The target was a helix-turn-helix transcriptional regulator from Hymenobacter.

Target sequence: MSEPTPPTLAAQFAQRLLERDAPPPPPSQELEAVLDRIQAWLLPPGGTRDTRTHRRQARMLVALMQHPERSTEQLTAASGLEWRAGSRMSLVLFERGLTHRERRGRYFYHRLTRAAEDALLLVVAG

Starting nanobody sequence: EVQLVESGGGVVQPGGSLRLSCAASGFTLSDYHMYWYRQAAGIERELIARISRDGSPIYVDSVKGRFTISRDNSENTMYLQMNSLRAEDTGLYYCAKLDFSGAGEKFEKIWGQGTLVTVSS

In silico complex, binder last:
């Protein structure tokens, strides 16, 4: 096995100066980091953070970013909530203007509003 | 009354620059997330940039490095500096307030009228 050669002082210094002047790295795309950004975005101006509720809403929104349409059951599963609580949370998303809902037979199907799609694109990317 | 008024559009050559303004009235611009969109003929409006409530900018990939969003809170005005313009940047540019309302916590979008940018040789 060979050991890597340590960089010279000149190389170390040059690297530090390059990193000082480099643009910031892009934001993480790991799921938990994306959920952190969406959760923070869900707070209204001047609002107090409700970590558990907004985190579950964020999980439902991610499910709608991954597929344009989800049933109430699919949103409930994505949030980790029990059946009745998940159904109520999906209605909260609708009442907040984040989703549309449409009844098909005995089931409701959900999709993001166009406004929510626009805003979330930059929340996730940024 | 809440209003957004865009200005600064015009005709430029490819590679040129323009600075757009979005003057807000009826609300404090820095309390809300604010956005720039553009719309080419026959296409739906395309989101291009956001400045968050705390002033942090975010851009879509197609404009990153060429466009800069900023604001002047004393003038209640947001700006879009557009450099290295290309023919595909031609379109009507809108600013938008896209955030939760303080009263109802409902997510709302309010538009300006738009300002036209034409990039042609």
């Amino acid at each position: 096995m060979s050991e890597p050669t340590p960089p010279t002082l000149a190389a170390q210094f040059a690297q530090r100066l390059l990193e000082r002047d480099a643009p910031p790295p892009p934001p993480s795309q790991e799921l938990e980091a994306v959920l952190d950004r969406i959760q923070a975005w869900l707070l209204p101006p001047g609002g107090t953070r409700d970590t558990r509720t907004h985190r579950r809403q964020a999980r439902m929104l991610v499910a709608l970013m991954q597929h344009p349409e989800r049933s109430t059951e699919q949103l409930t599963a994505a949030s980790g909530l029990e059946w009745r609580a998940g159904s109520r949370m999906s209605l909260v998303l609708f009442e907040r203007g984040l989703t549309h809902r449409e009844r098909r037979g005995r089931y409701f199907y959900h999709r993001l509003t166009r406004a929510a799609e626009d805003a979330l694109l930059l929340v996730v990317a940024g | 009354e809440v209003q957004l008024v865009e200005s600064g559009g015009g005709v430029v050559q490819p590679g040129g620059s323009l600075r757009l303004s979005c003057a807000a009235s009826g609300f404090t611009l820095s309390d809300y997330h604010m956005y720039w969109y553009r719309q080419a003929a026959g296409i739906e409006r395309e989101l291009i940039a956001r400045i968050s409530r705390d002033g942090s900018p975010i851009y879509v990939d197609s404009v990153k490095g060429r466009f800069t969003i900023s604001r002047d809170n004393s003038e209640n005005t947001m700006y879009l500096q557009m450099n290295s313009l290309r023919a595909e940047d031609t379109g009507l540019y809108y600013c938008a307030k896209l955030d939760f309302s303080g009263a109802g916590e409902k997510f709302e979008k309010i538009w300006g009228q738009g300002t036209l940018v034409t990039v042609s040789s």

All structures and binding outcomes described here were computed, and none was measured.

Against the starting design, the F107Y variant lost heavily on predicted affinity. Phe107, in the binder's CDR3, had nestled among the target's Trp41, Leu98, Ala115 and Ala119, with a backbone-to-backbone hydrogen bond to Arg96. The variant could not be placed reliably, perhaps because this nonpolar site had neither room nor a partner for the added hydroxyl.

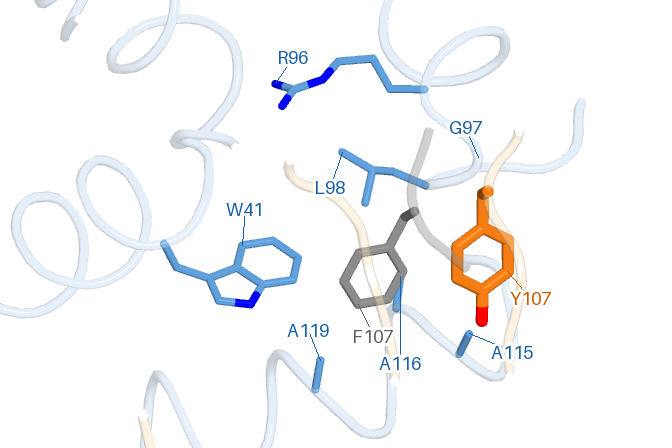
F107Y laid onto the earlier pose, with the old side chain gray, the new one orange, and target residues including Trp41, Leu98 and Ala115 blue. The close-ups each come from a single predicted structure, whose polar contacts are dashed; the text counts only contacts that most of the models share.

The L98Y design was predicted to underperform the starting design by far. The binder's Leu98, also in CDR3, had rested against target Ala115. With tyrosine there, no dependable complex emerged, suggesting that the ring was too bulky to lie so close to the target helix.

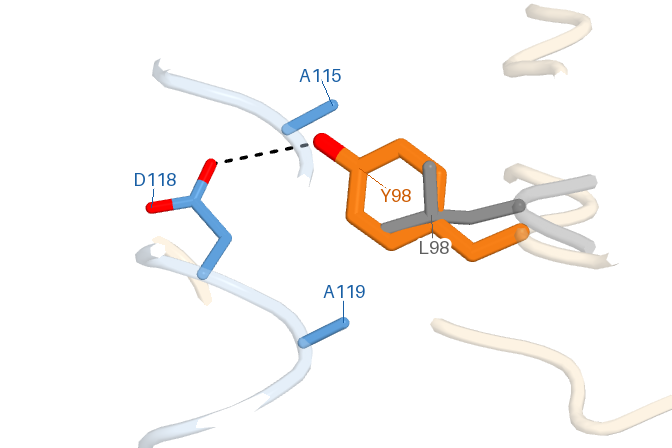
L98Y beside target Ala115, Asp118 and Ala119.

Following F100N+F107I, the nanobody was expected to bind much less tightly. Phe100 in CDR3 had contacted the target's Trp41, Leu42, Pro44, Arg96 and Leu98, next to the site occupied by binder Phe107. Removing both rings left the binding mode uncertain, and the effects of the two mutations could not be separated.

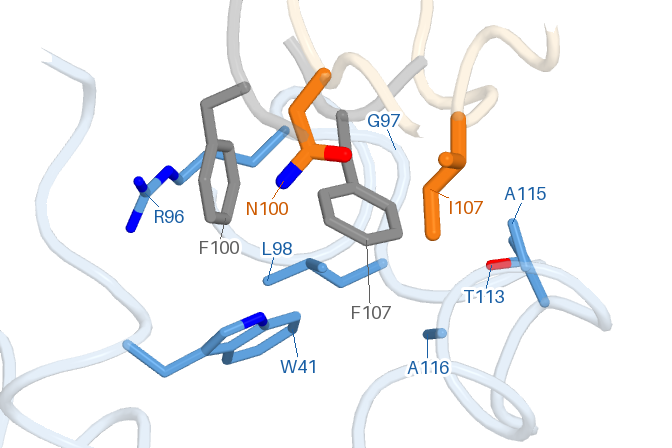
F100N+F107I laid onto the earlier pose, near target Trp41, Arg96, Leu98 and Ala115.

F100N alone was predicted to be highly detrimental to binding, and again gave no convincing complex. A small polar amide probably could not cover the largely hydrophobic patch around target Trp41 and Leu42. Since this mutation sufficed for a large loss, the preceding design said little about isoleucine at binder position 107.

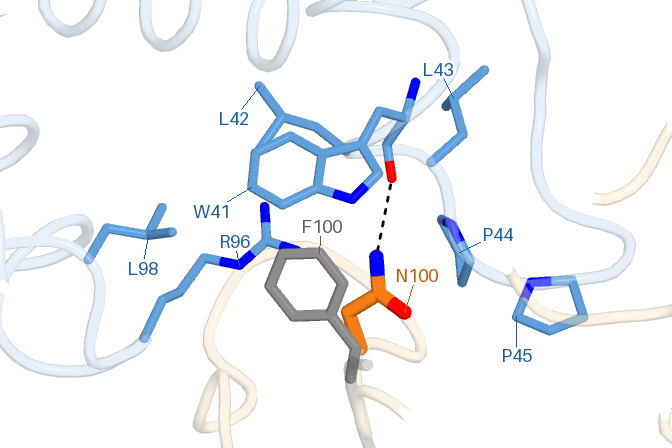
F100N with target Trp41, Leu42, Pro44, Arg96 and Leu98.

The K109I form performed better than the starting design in predicted binding and became the working design. Lys109 in CDR3 had touched target Ala115 and formed a salt bridge with Asp118, whereas isoleucine made no lasting contact with the target. The contacts did not explain the gain, although exposed salt bridges often contribute little because both charges must shed water to pair.

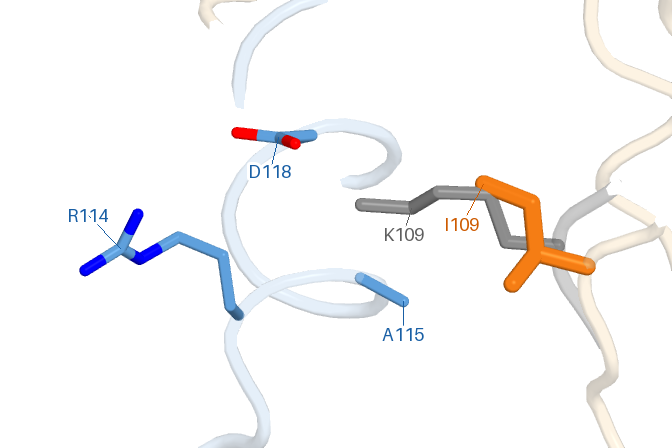
K109I near target Arg114, Ala115 and Asp118.

F100N was then evaluated in this working design, and the binding prediction was strongly unfavorable. Without the ring against target Trp41 and its neighbors, the nanobody had no well-defined placement. Binder Ile109 evidently did not compensate.

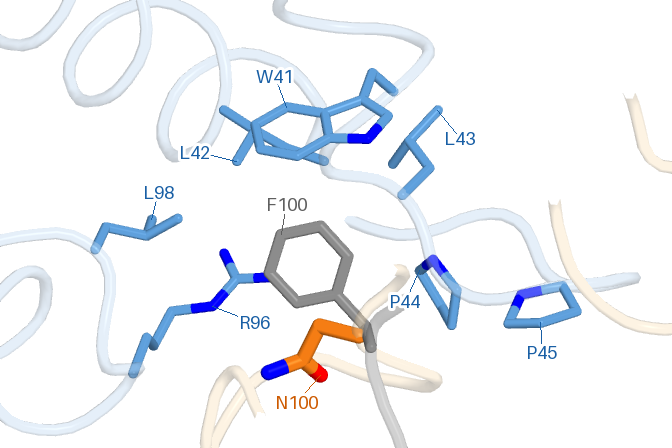
F100N facing target Trp41, Leu42, Pro44 and Leu98.

Against the working design, H33Y+I58A won on predicted affinity, and both mutations were kept. In CDR1, His33 had only grazed target Trp41, while the larger tyrosine packed against it. In CDR2, Ile58 had reached target Leu122, Ala125 and Gly126, of which alanine retained only Leu122. Elsewhere, binder Tyr35 regained a contact with target Ala119, and binder Arg50 and Arg53 gained hydrogen bonds to the target backbone at Leu122 and Trp41, respectively. Added aromatic packing and reduced bulk may together have improved the seating, but neither mutation was tested alone.

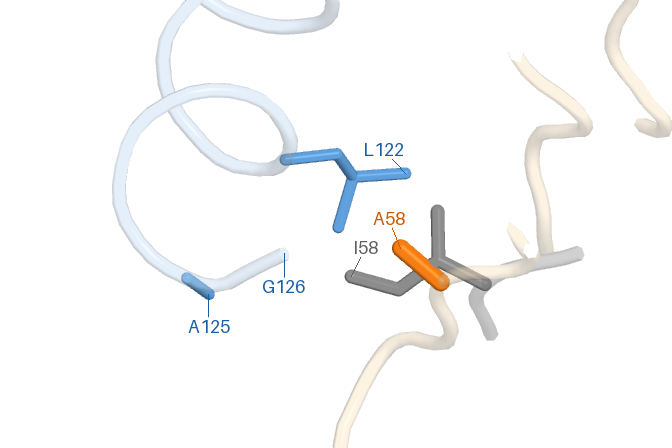
I58A with target Leu122, Ala125 and Gly126.

Introduced into this background, F100N fell far short of the working design in computed binding. Phe100 had still occupied the patch formed by target Trp41, Leu42, Pro44, Arg96 and Leu98, and the asparagine variant yielded no trustworthy arrangement. The new contacts elsewhere apparently could not stand in for this anchor.

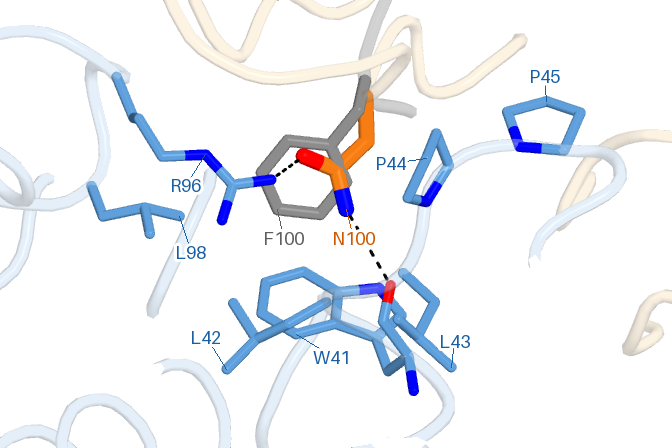
F100N among target Trp41, Leu42, Pro44 and Arg96.

Following F107L, the nanobody was expected to bind more tightly, and the mutation joined the working design. Leucine preserved the contacts with target Trp41, Leu98 and Ala115 and the backbone hydrogen bond with Arg96, while exchanging Ala119 for Ala116. Binder Leu98 now met target Ala119, and binder Lys106 met target Gly97. Taken with the earlier tyrosine result, this suggested that the site suited a compact hydrophobic side chain that let the rest of CDR3 settle closer.

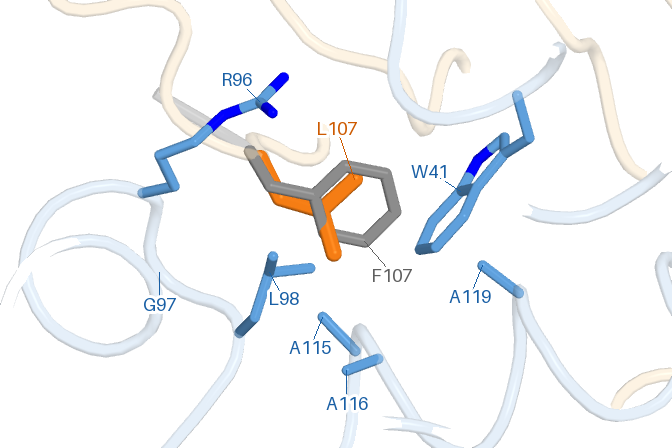
F107L with target Trp41, Arg96, Leu98, Ala115, Ala116 and Ala119.

Relative to the working design, Y35R was predicted to be severely detrimental to binding. Tyr35 in CDR1 had lain against target Ala119. Arginine kept that contact and added a hydrogen bond to the same residue's backbone. Binder Tyr33 also reached target Val123, but binder Leu107 lost touch with target Leu98. The cost of placing a charge against a nonpolar helix face probably outweighed the new bond.

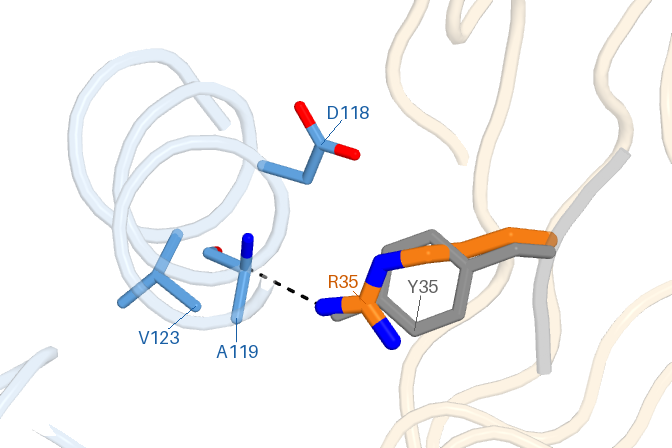
Y35R beside target Asp118, Ala119 and Val123.

The R53Y+E105D form performed far worse than the working design in modelled binding. Arg53 in CDR2 had packed against target Trp41 and hydrogen-bonded to the backbone of Ala40, Trp41 and Leu43. Glu105 in CDR3 had contacted target Pro44 and made a backbone hydrogen bond to Arg96. The variant bound in a different orientation, with Tyr53 against target Pro68 and Asp105 just brushing target Leu31 and Arg59. Loss of the arginine's hydrogen bonds was a plausible cause, though the shorter acidic side chain could have contributed.

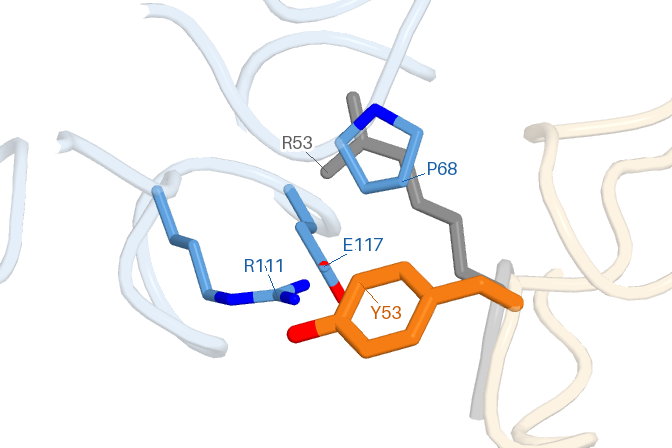
R53Y near target Pro68, Arg111 and Glu117, with the old binder laid onto the new pose.

Y59M was evaluated next, and its predicted effect on binding was neutral. Both tyrosine and methionine at this CDR2 position merely skimmed target Leu122, so there was presumably little to gain or lose. Tyrosine was retained.

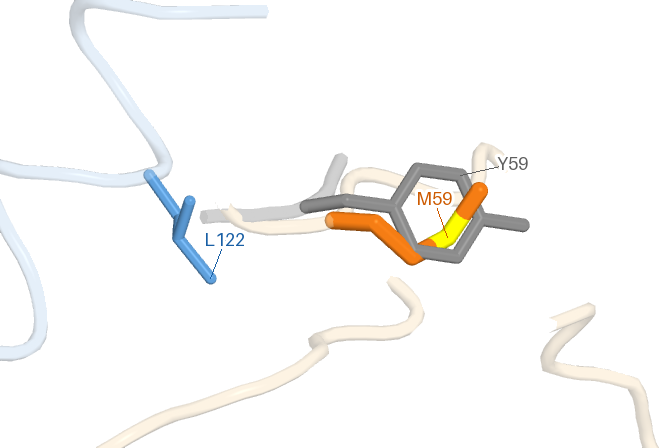
Y59M near target Leu122.

Against the working design, the D31F variant roughly tied on predicted affinity and was not adopted. Asp31 in CDR1 had scarcely reached target Pro45, whereas phenylalanine lay against it. Aromatic rings often pair well with proline, but this contact may have been too peripheral to matter.

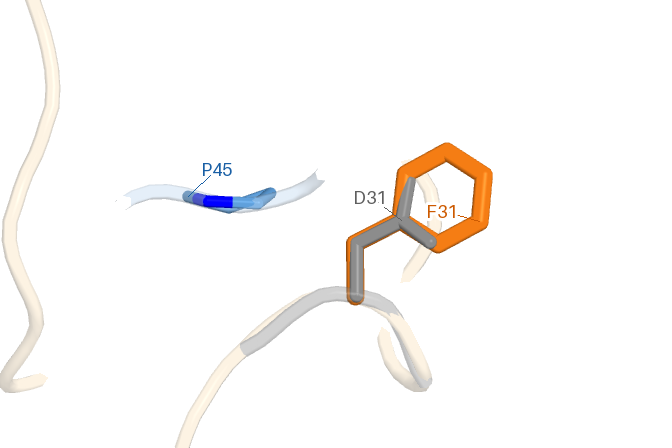
D31F beside target Pro45.

The R50Y design was predicted to underperform the working design. Arg50 in CDR2 had rested on target Leu122 and hydrogen-bonded to its backbone. Tyrosine did both and also reached target Val123, so the contacts alone did not account for the loss. Arginine's charge or flexibility may have better suited the exposed carbonyls near the end of this helix.

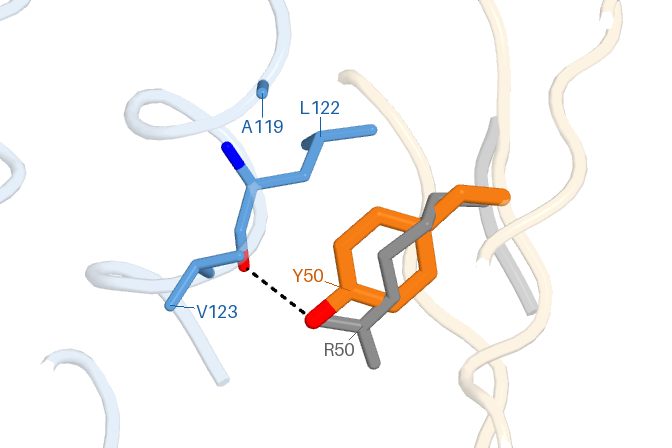
R50Y with target Ala119, Leu122 and Val123.

Following D31K+R53I, the nanobody was expected to bind far less tightly than the working design. Neither new side chain held on to the target. The light touch on target Pro45 disappeared, as did the arginine's packing on Trp41 and its hydrogen bonds to Ala40, Trp41 and Leu43. Binder Phe100 also lost target Pro44. Isoleucine's side chain cannot donate hydrogen bonds, which offered a likely explanation, but an effect of the lysine could not be excluded.

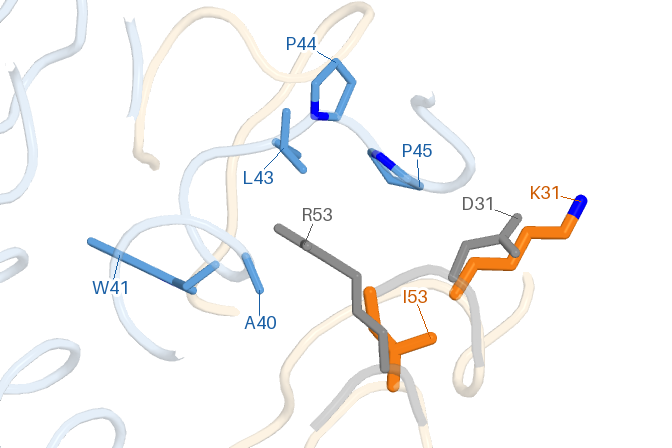
D31K+R53I near target Ala40, Trp41, Leu43, Pro44 and Pro45.

R50I was predicted to be strongly detrimental to binding relative to the working design. Isoleucine still touched target Leu122 but could not hydrogen-bond to its backbone. Binder Tyr35 gained a hydrogen bond to target Trp41, yet binder Arg53 lost its bond to that residue and binder Leu107 no longer packed against it. Binder Leu98 also parted from target Ala119. Since tyrosine had kept the bond to Leu122 and cost less, that bond probably helped to align the wider interface.

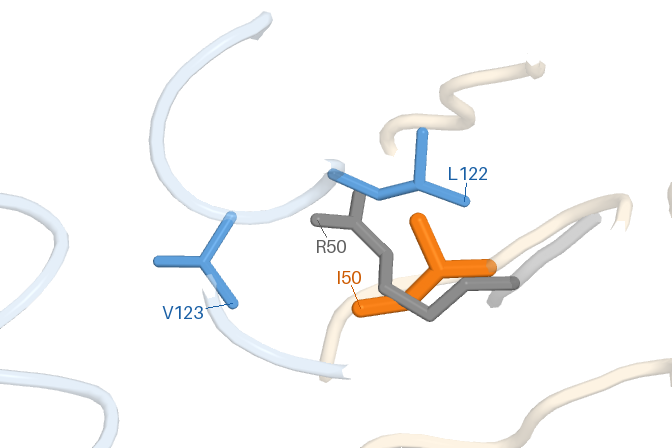
R50I beside target Leu122 and Val123.

The best design of the series carried H33Y+I58A+F107L+K109I. It ranked far above the starting design in predicted binding, and its interface was modelled with confidence.

Final nanobody sequence: EVQLVESGGGVVQPGGSLRLSCAASGFTLSDYYMYWYRQAAGIERELIARISRDGSPAYVDSVKGRFTISRDNSENTMYLQMNSLRAEDTGLYYCAKLDFSGAGEKLEIIWGQGTLVTVSS

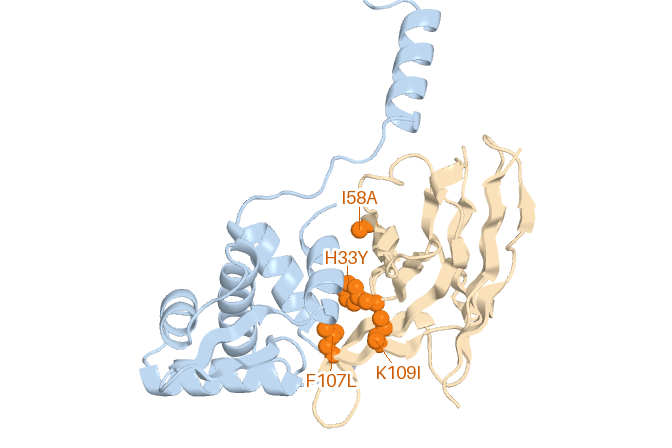
The whole final complex, with the target pale blue, the binder pale orange, and the side chains of H33Y+I58A+F107L+K109I as orange spheres.

Overall, the predictions favored a binder that covered the hydrophobic patch around target Trp41 and the helix face from Ala115 to Leu122. In CDR3, this meant an aromatic Phe100 and compact nonpolar leucines at 98 and 107, with isoleucine preferred to lysine at 109. In CDR1, Tyr35 lay against target Ala119, and Tyr33 against target Trp41 was favored together with a small Ala58 in CDR2.

Around this core, the predictions favored binder Arg50 and probably Arg53 as long, flexible hydrogen-bond donors to the target backbone. Framework Tyr37, Glu44 and Leu47 engaged target Asp118, Arg114 and Leu122, respectively, but were never varied, while binder positions 31 and 59 tolerated the single mutations tried. The binder changes to avoid were a small polar residue at 100, tyrosine at 98 or 107, a positive charge at 35, and replacement of either CDR2 arginine.